Side-chain replacements in a nanobody against a clostridial PPC domain

The site on this PPC domain-containing protein from Clostridia posed a problem of mixed chemistry. Acidic and basic side chains lay among aromatic and small polar ones, so a binder had to offset the cost of burying charges while fitting both helix and strand. The structures and binding outcomes described here were all computed, and none was measured experimentally.

Target sequence: MLKEYEVKNVYMGRLPYGADLIEELTEIVKEKKIKAGKVTVIGAVKQGVISFYDQEEQEYYDEIFDEKLEIANCTGNISLKDAKPMIHAHISFGNEKGEMFGGHLSSGTIIFAGEYIIEEFAGEPFKRGLDKVTGLTLWE

Starting nanobody: QVQLQESGGGLVQPGGSLRLSCAASGSVSGIQSTGWYRQPPGKQREWVATIFRVGTPLYADSVKGRFAISRDNAKNTVYLQMNDLKPEDTAVYYCNADKGLDESWGQGTQVTVSS

Modelled complex:
Amino acid sequence: MLKEYEVKNVYMGRLPYGADLIEELTEIVKEKKIKAGKVTVIGAVKQGVISFYDQEEQEYYDEIFDEKLEIANCTGNISLKDAKPMIHAHISFGNEKGEMFGGHLSSGTIIFAGEYIIEEFAGEPFKRGLDKVTGLTLWE
Amino acid sequence: QVQLQESGGGLVQPGGSLRLSCAASGSVSGIQSTGWYRQPPGKQREWVATIFRVGTPLYADSVKGRFAISRDNAKNTVYLQMNDLKPEDTAVYYCNADKGLDESWGQGTQVTVSS
């Protein structure tokens, strides 16, 4: 399914030191009543948490990086699940040696310094529902 | 798999209070958020409140200021304190948890607000 959007408001700002990346972004999106859009973030974290979806077991597994890391890229979308705003984002981290790793952005990723752009889209938002084939909540 | 068990529903008069509980068991490691949804009679299910793993609460506008969500990590249990209940809050309340784009649901508990 394809939906056409126009960009409405564009927000740029800085995340608070010590904030959880995905939880803080979700609060911003909820308060601004953004129901469709794109999120990008760069910066640095005090700790990173990503998850991986095992496609055969249909289960998520966490990986915790208790170390200081650069946010090389963080990109996600905004949609709804049962009227709740939901950000689906992936993140790429870099360490001091330039090694890169990433996955599904999870709670527990703690900001040292973060700068975000949120592009709000005008139009009917995607809504997520359970897809029996994948076991994931996908756009319906 | 995560199993969720709701409790604490019942019949209450308008203006009253109830506290719902959602106990999680099974593969509870990695849960990112737990929340409450409700389905009023003859209507679609709607989101009520969510608590994230780090502890941030989020509320639907219709319940903000009246409901409070909290978590006891030692018991793997999430609570919904519902105050100043109104007839419009009558619904089956479901607990939901996820580790990402997945989801697990409880069987629901009935809340009825009526004189």

Residues were numbered sequentially along each chain, not by an antibody scheme. Every replacement was made in the nanobody, and each candidate was built from and compared with the reference, the best design up to that point.

1. Aspartate in place of Gln32 (CDR1), valine in place of Thr56 (CDR2) and aspartate in place of Glu103 (CDR3) gave weaker predicted binding. Position 32 lost its hydrogen bond to the target's Ser107 backbone, and valine, lacking a hydroxyl, gave up threonine's hydrogen bonding to the target's Glu23. Asp103 still paired with the target's Lys81. The individual effects could not be separated.

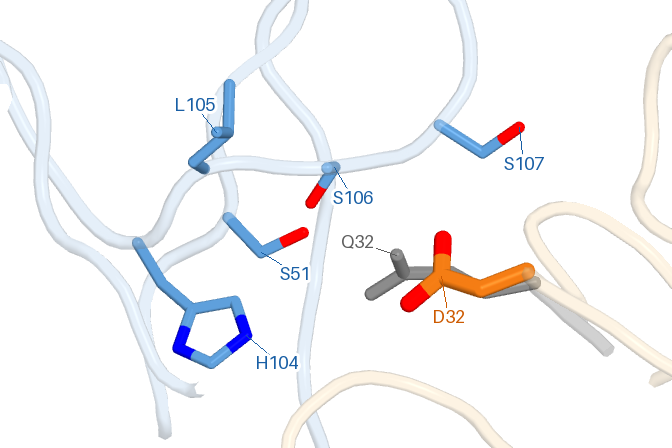
Aspartate in place of Gln32 near the target's Ser106 and Ser107, with the old side chain gray, the new one orange and target residues blue. These views use one predicted model apiece and draw its polar contacts as dashes; only those that persist from model to model count as bonds in the text.

2. With tryptophan in place of Thr50, lysine in place of Val54 and isoleucine in place of Lys99, predicted binding was far weaker. Trp50 and Lys54, both in CDR2, kept their predecessors' contacts, whereas Ile99 in CDR3 could not maintain the salt bridge to the target's Glu59. These contacts did not readily explain so large a decline.

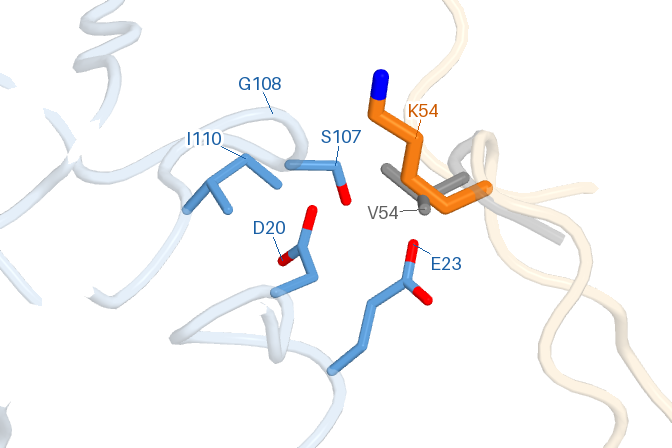
Lysine in place of Val54, with the target's Asp20 and Glu23.

3. Lysine in place of Arg53, in CDR2, was predicted to be damaging. Arginine had formed a salt bridge with the target's Asp62 and a hydrogen bond to its Ser107 backbone. Lysine lost both, although its own backbone bonded to the target's Glu23. The guanidinium group, with more hydrogen-bond donors, may have served two partners more easily.

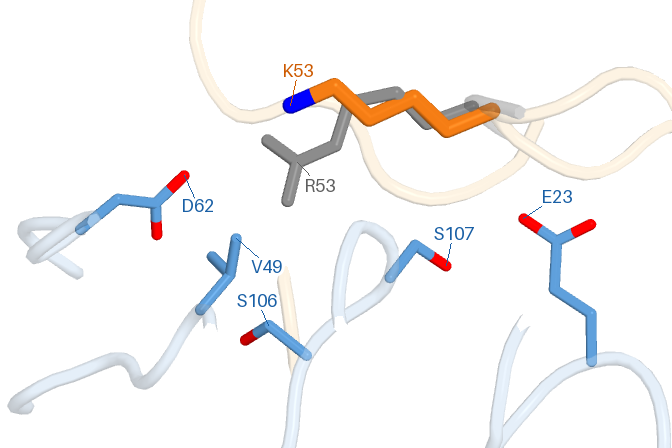
Lysine in place of Arg53, with the target's Glu23, Asp62 and Ser107.

4. Alanine in place of Asp102, in CDR3, left predicted binding essentially unchanged. Both residues rested against the target's Tyr60, which suggested that the carboxylate contributed little. The starting design remained the reference.

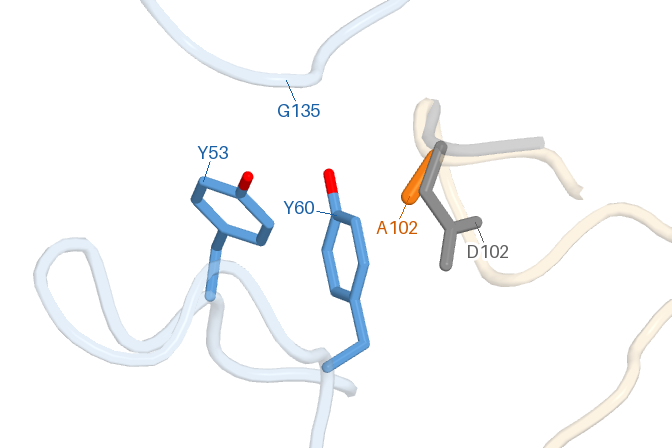
Alanine in place of Asp102 beside the target's Tyr60.

5. The candidate with lysine in place of Arg53, glutamate in place of Asp98 and aspartate in place of Glu103 was expected to be a stronger binder, and became the reference. In CDR3, Asp98 had lacked a consistent partner, but Glu98 formed salt bridges with the target's Lys81 and Lys84, while Asp103 preserved the pairing with Lys81. Since Lys53 alone had been unfavorable, the gain probably arose from the acidic replacements or from the combination.

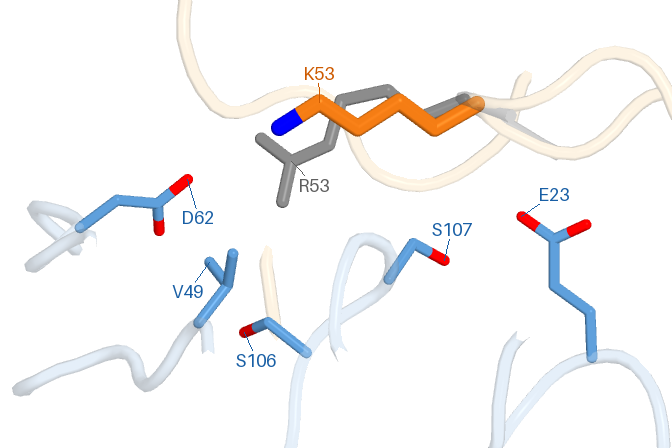
Lysine in place of Arg53, shown among the target's Glu23, Asp62 and Ser107.

6. Methionine in place of Val54 was predicted to be advantageous and was carried forward. Valine had touched only the target's Glu23; methionine kept the backbone hydrogen bond to that residue and also reached the target's Asp20 and Gly108. Its long, flexible, uncharged side chain plausibly covered this surface more fully. Nearby, the binder's Thr56 regained a backbone bond to Glu23.

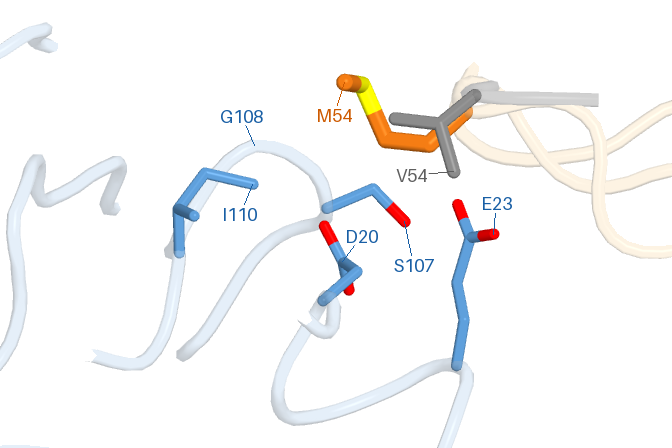
Methionine in place of Val54, with the target's Asp20, Glu23 and Gly108.

7. Aspartate in place of Glu98, a return to the original residue, weakened predicted binding. The salt bridges to the target's Lys81 and Lys84 gave way to a marginal contact with Lys84. Because the charge was unchanged, glutamate's extra methylene appeared to matter. Aspartate had reached these lysines in some earlier candidates, but evidently did so less reliably.

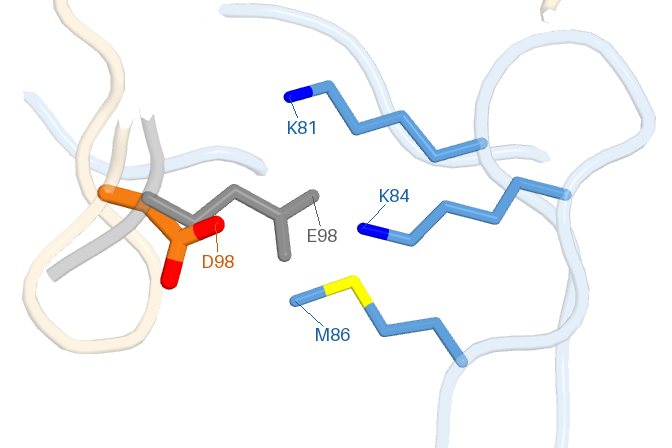
Aspartate in place of Glu98, facing the target's Lys81 and Lys84.

8. Glutamine in place of Ser27 (CDR1), asparagine in place of Tyr59 (CDR2) and tyrosine in place of Asp102 were together predicted to be tolerated, without displacing the reference. Position 27 still only grazed the target's Glu59, and position 59 bonded to the target's Lys30 through its backbone, which either residue could supply. Tyr102 extended the contact with the target's Tyr60 to Gln58 and Gly135, with no net benefit to the candidate.

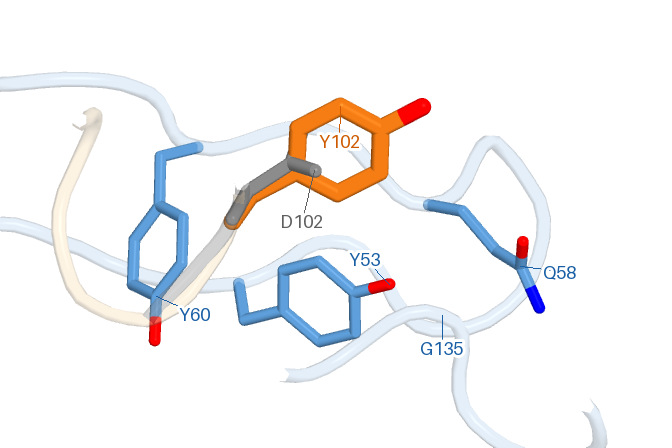
Tyrosine in place of Asp102, with the target's Gln58, Tyr60 and Gly135.

9. Predicted binding was much weaker with tryptophan in place of Leu58, in CDR2. Leucine had lain against Glu27 and Lys30 on the target's helix. The indole left Glu27 and touched the target's Thr26, Lys30 and Lys84, while the binder's framework Trp47 lost contact with Lys30. The large ring probably disturbed an already close fit.

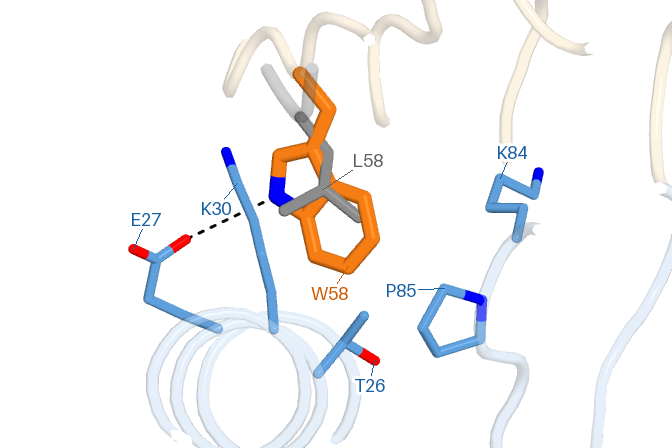
Tryptophan in place of Leu58, with the target's Thr26, Glu27, Lys30 and Lys84.

10. Tyrosine in place of Met54, methionine in place of Glu98 and glutamine in place of Asp103 yielded what was expected to be a far weaker binder. The nanobody adopted a different pose, in which these residues met, respectively, the target's Tyr61, its Ser106 and Ser107, and its Thr26. Removing both carboxylates that had held the target's Lys81 may have released the original pose, although the tyrosine could also have contributed.

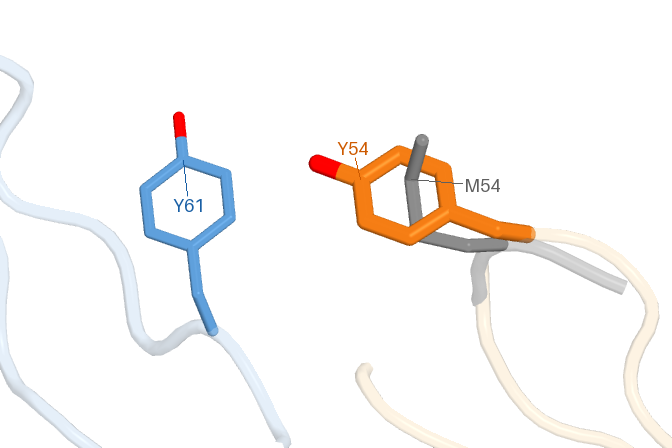
Tyrosine in place of Met54 near the target's Tyr61, with the old binder laid onto the new pose.

11. Phenylalanine in place of Leu58 also gave weaker predicted binding, though less markedly than tryptophan had. The ring retained the target's Glu27 and Lys30 and added Thr26, but the binder's Trp47 lost contact with the target's Pro85. The penalty thus grew with ring size, consistent with limited room beside the helix.

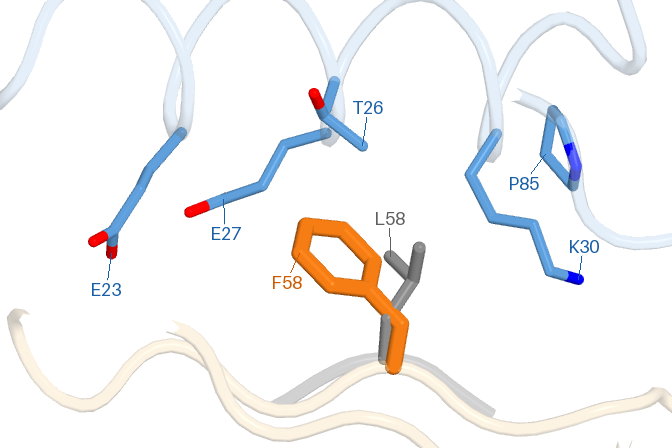
Phenylalanine in place of Leu58, with the target's Thr26, Glu27, Lys30 and Pro85.

12. Phenylalanine in place of Gln32, serine in place of Gly55 (CDR2) and histidine in place of Asn96 were jointly predicted to be severely damaging. Phe32 abandoned glutamine's hydrogen bonds to the target's Ser107 and lay against its Ile22, Glu23 and Thr26. Ser55 gained bonds to that Glu23, while His96 had no consistent partner. The pose shifted, separating framework Tyr37 and Arg45 from the target's Asp82, but no single replacement could be blamed.

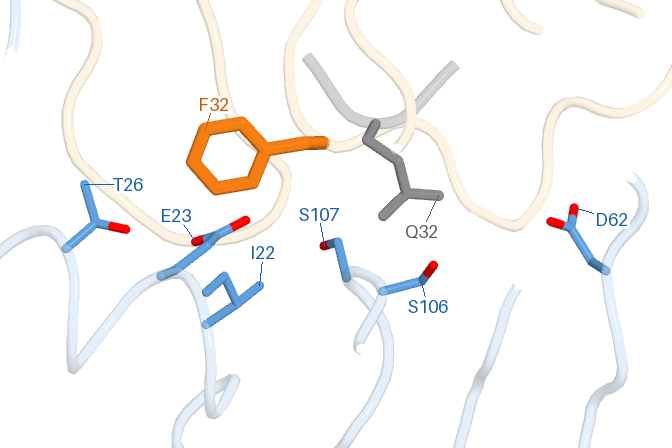
Phenylalanine in place of Gln32, with the target's Ile22, Glu23, Thr26 and Ser107.

13. Asparagine in place of Gln32 made no appreciable difference to predicted binding and was not retained. The shorter amide lost contact with the target's Ser106 but kept the hydrogen bonds to Ser107, suggesting that these mattered more than side-chain length.

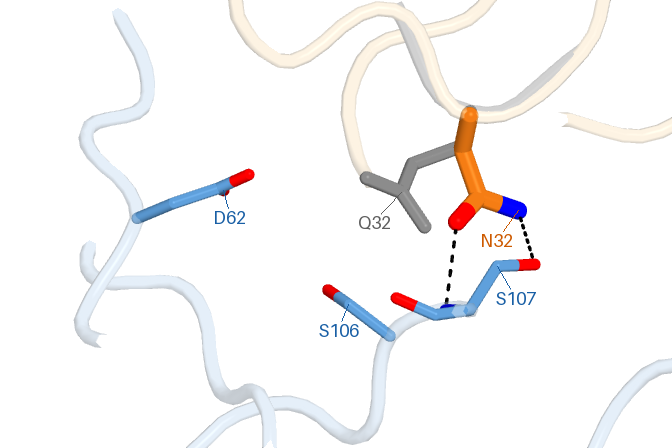
Asparagine in place of Gln32 beside the target's Ser106 and Ser107.

14. Glutamate in place of Asp102 was predicted to be tolerated, and the reference stood. Like aspartate, alanine and tyrosine, it leaned on the target's Tyr60, an interaction that seemed to demand no particular side chain.

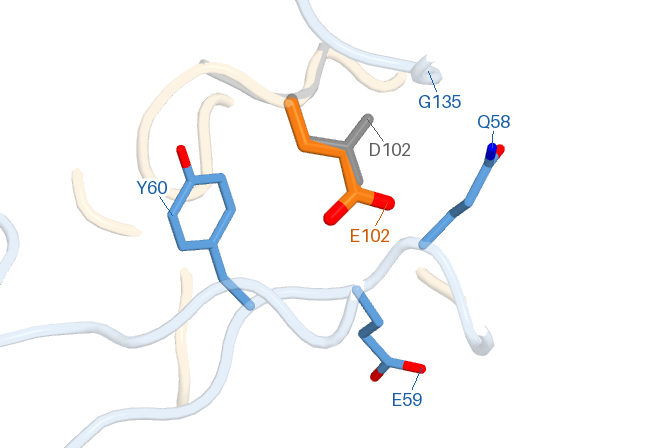
Glutamate in place of Asp102 beside the target's Tyr60.

15. With aspartate in place of Gly100, in CDR3, predicted binding was weaker. Glycine had only brushed the target's Tyr60 and His104. Aspartate packed against both and hydrogen-bonded to the target's Ser51, His104 and Ser106, yet brought its charge close to the target's Asp62. Repulsion and the cost of desolvating a carboxylate probably outweighed the new bonds.

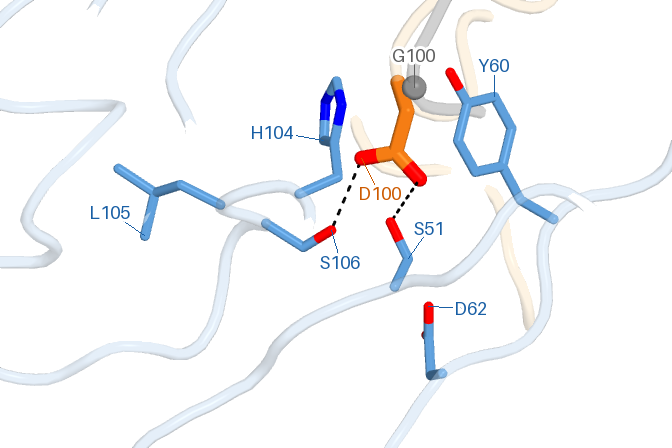
Aspartate in place of Gly100, with the target's Ser51, Tyr60, Asp62, His104 and Ser106.

The best design was candidate 6, which carried Lys53, Met54, Glu98 and Asp103. Its interface was modelled with confidence, with Lys53 now reaching the target's Asp62, and its predicted binding was far stronger than that of the starting nanobody.

Final nanobody: QVQLQESGGGLVQPGGSLRLSCAASGSVSGIQSTGWYRQPPGKQREWVATIFKMGTPLYADSVKGRFAISRDNAKNTVYLQMNDLKPEDTAVYYCNAEKGLDDSWGQGTQVTVSS

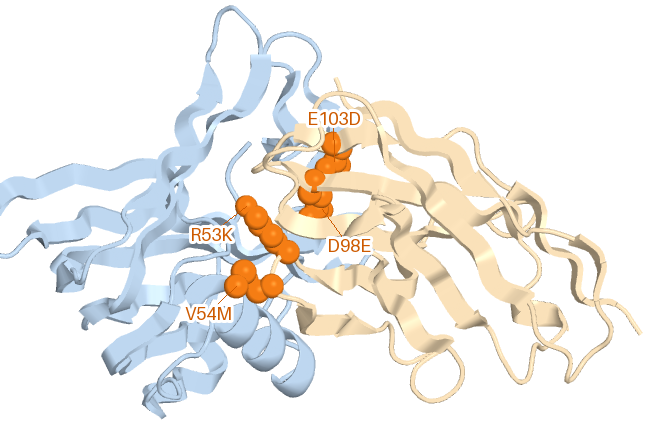
The final complex, with the target pale blue, the binder pale orange and side chains that differ from the start as orange spheres.

Overall, the predictions favored acidic binder residues facing the target's Lys81 and Lys84, particularly glutamate at position 98, accompanied by aspartate at 103. Along the target's helix they favored methionine at binder position 54, leucine at 58 and, less certainly, hydrogen-bonding threonine at 56. Near the target's Ser107, either amide suited position 32. Position 53 was basic throughout, although lysine alone fared worse than arginine, and position 102 was permissive.

Several binder residues that were never varied also carried the modelled interface. Framework Tyr37, Arg45 and Trp47 engaged the target around Asp82, Asp61 paired with its Lys30 and Lys33, and Phe52 lay on its helix. Leu101 combined hydrophobic packing with backbone bonds to the target's Tyr60 and Thr137. The predictions disfavored aromatic rings at binder position 58, a shorter acid at 98 and aspartate at 100, close to the target's Asp62, even where a replacement added contacts.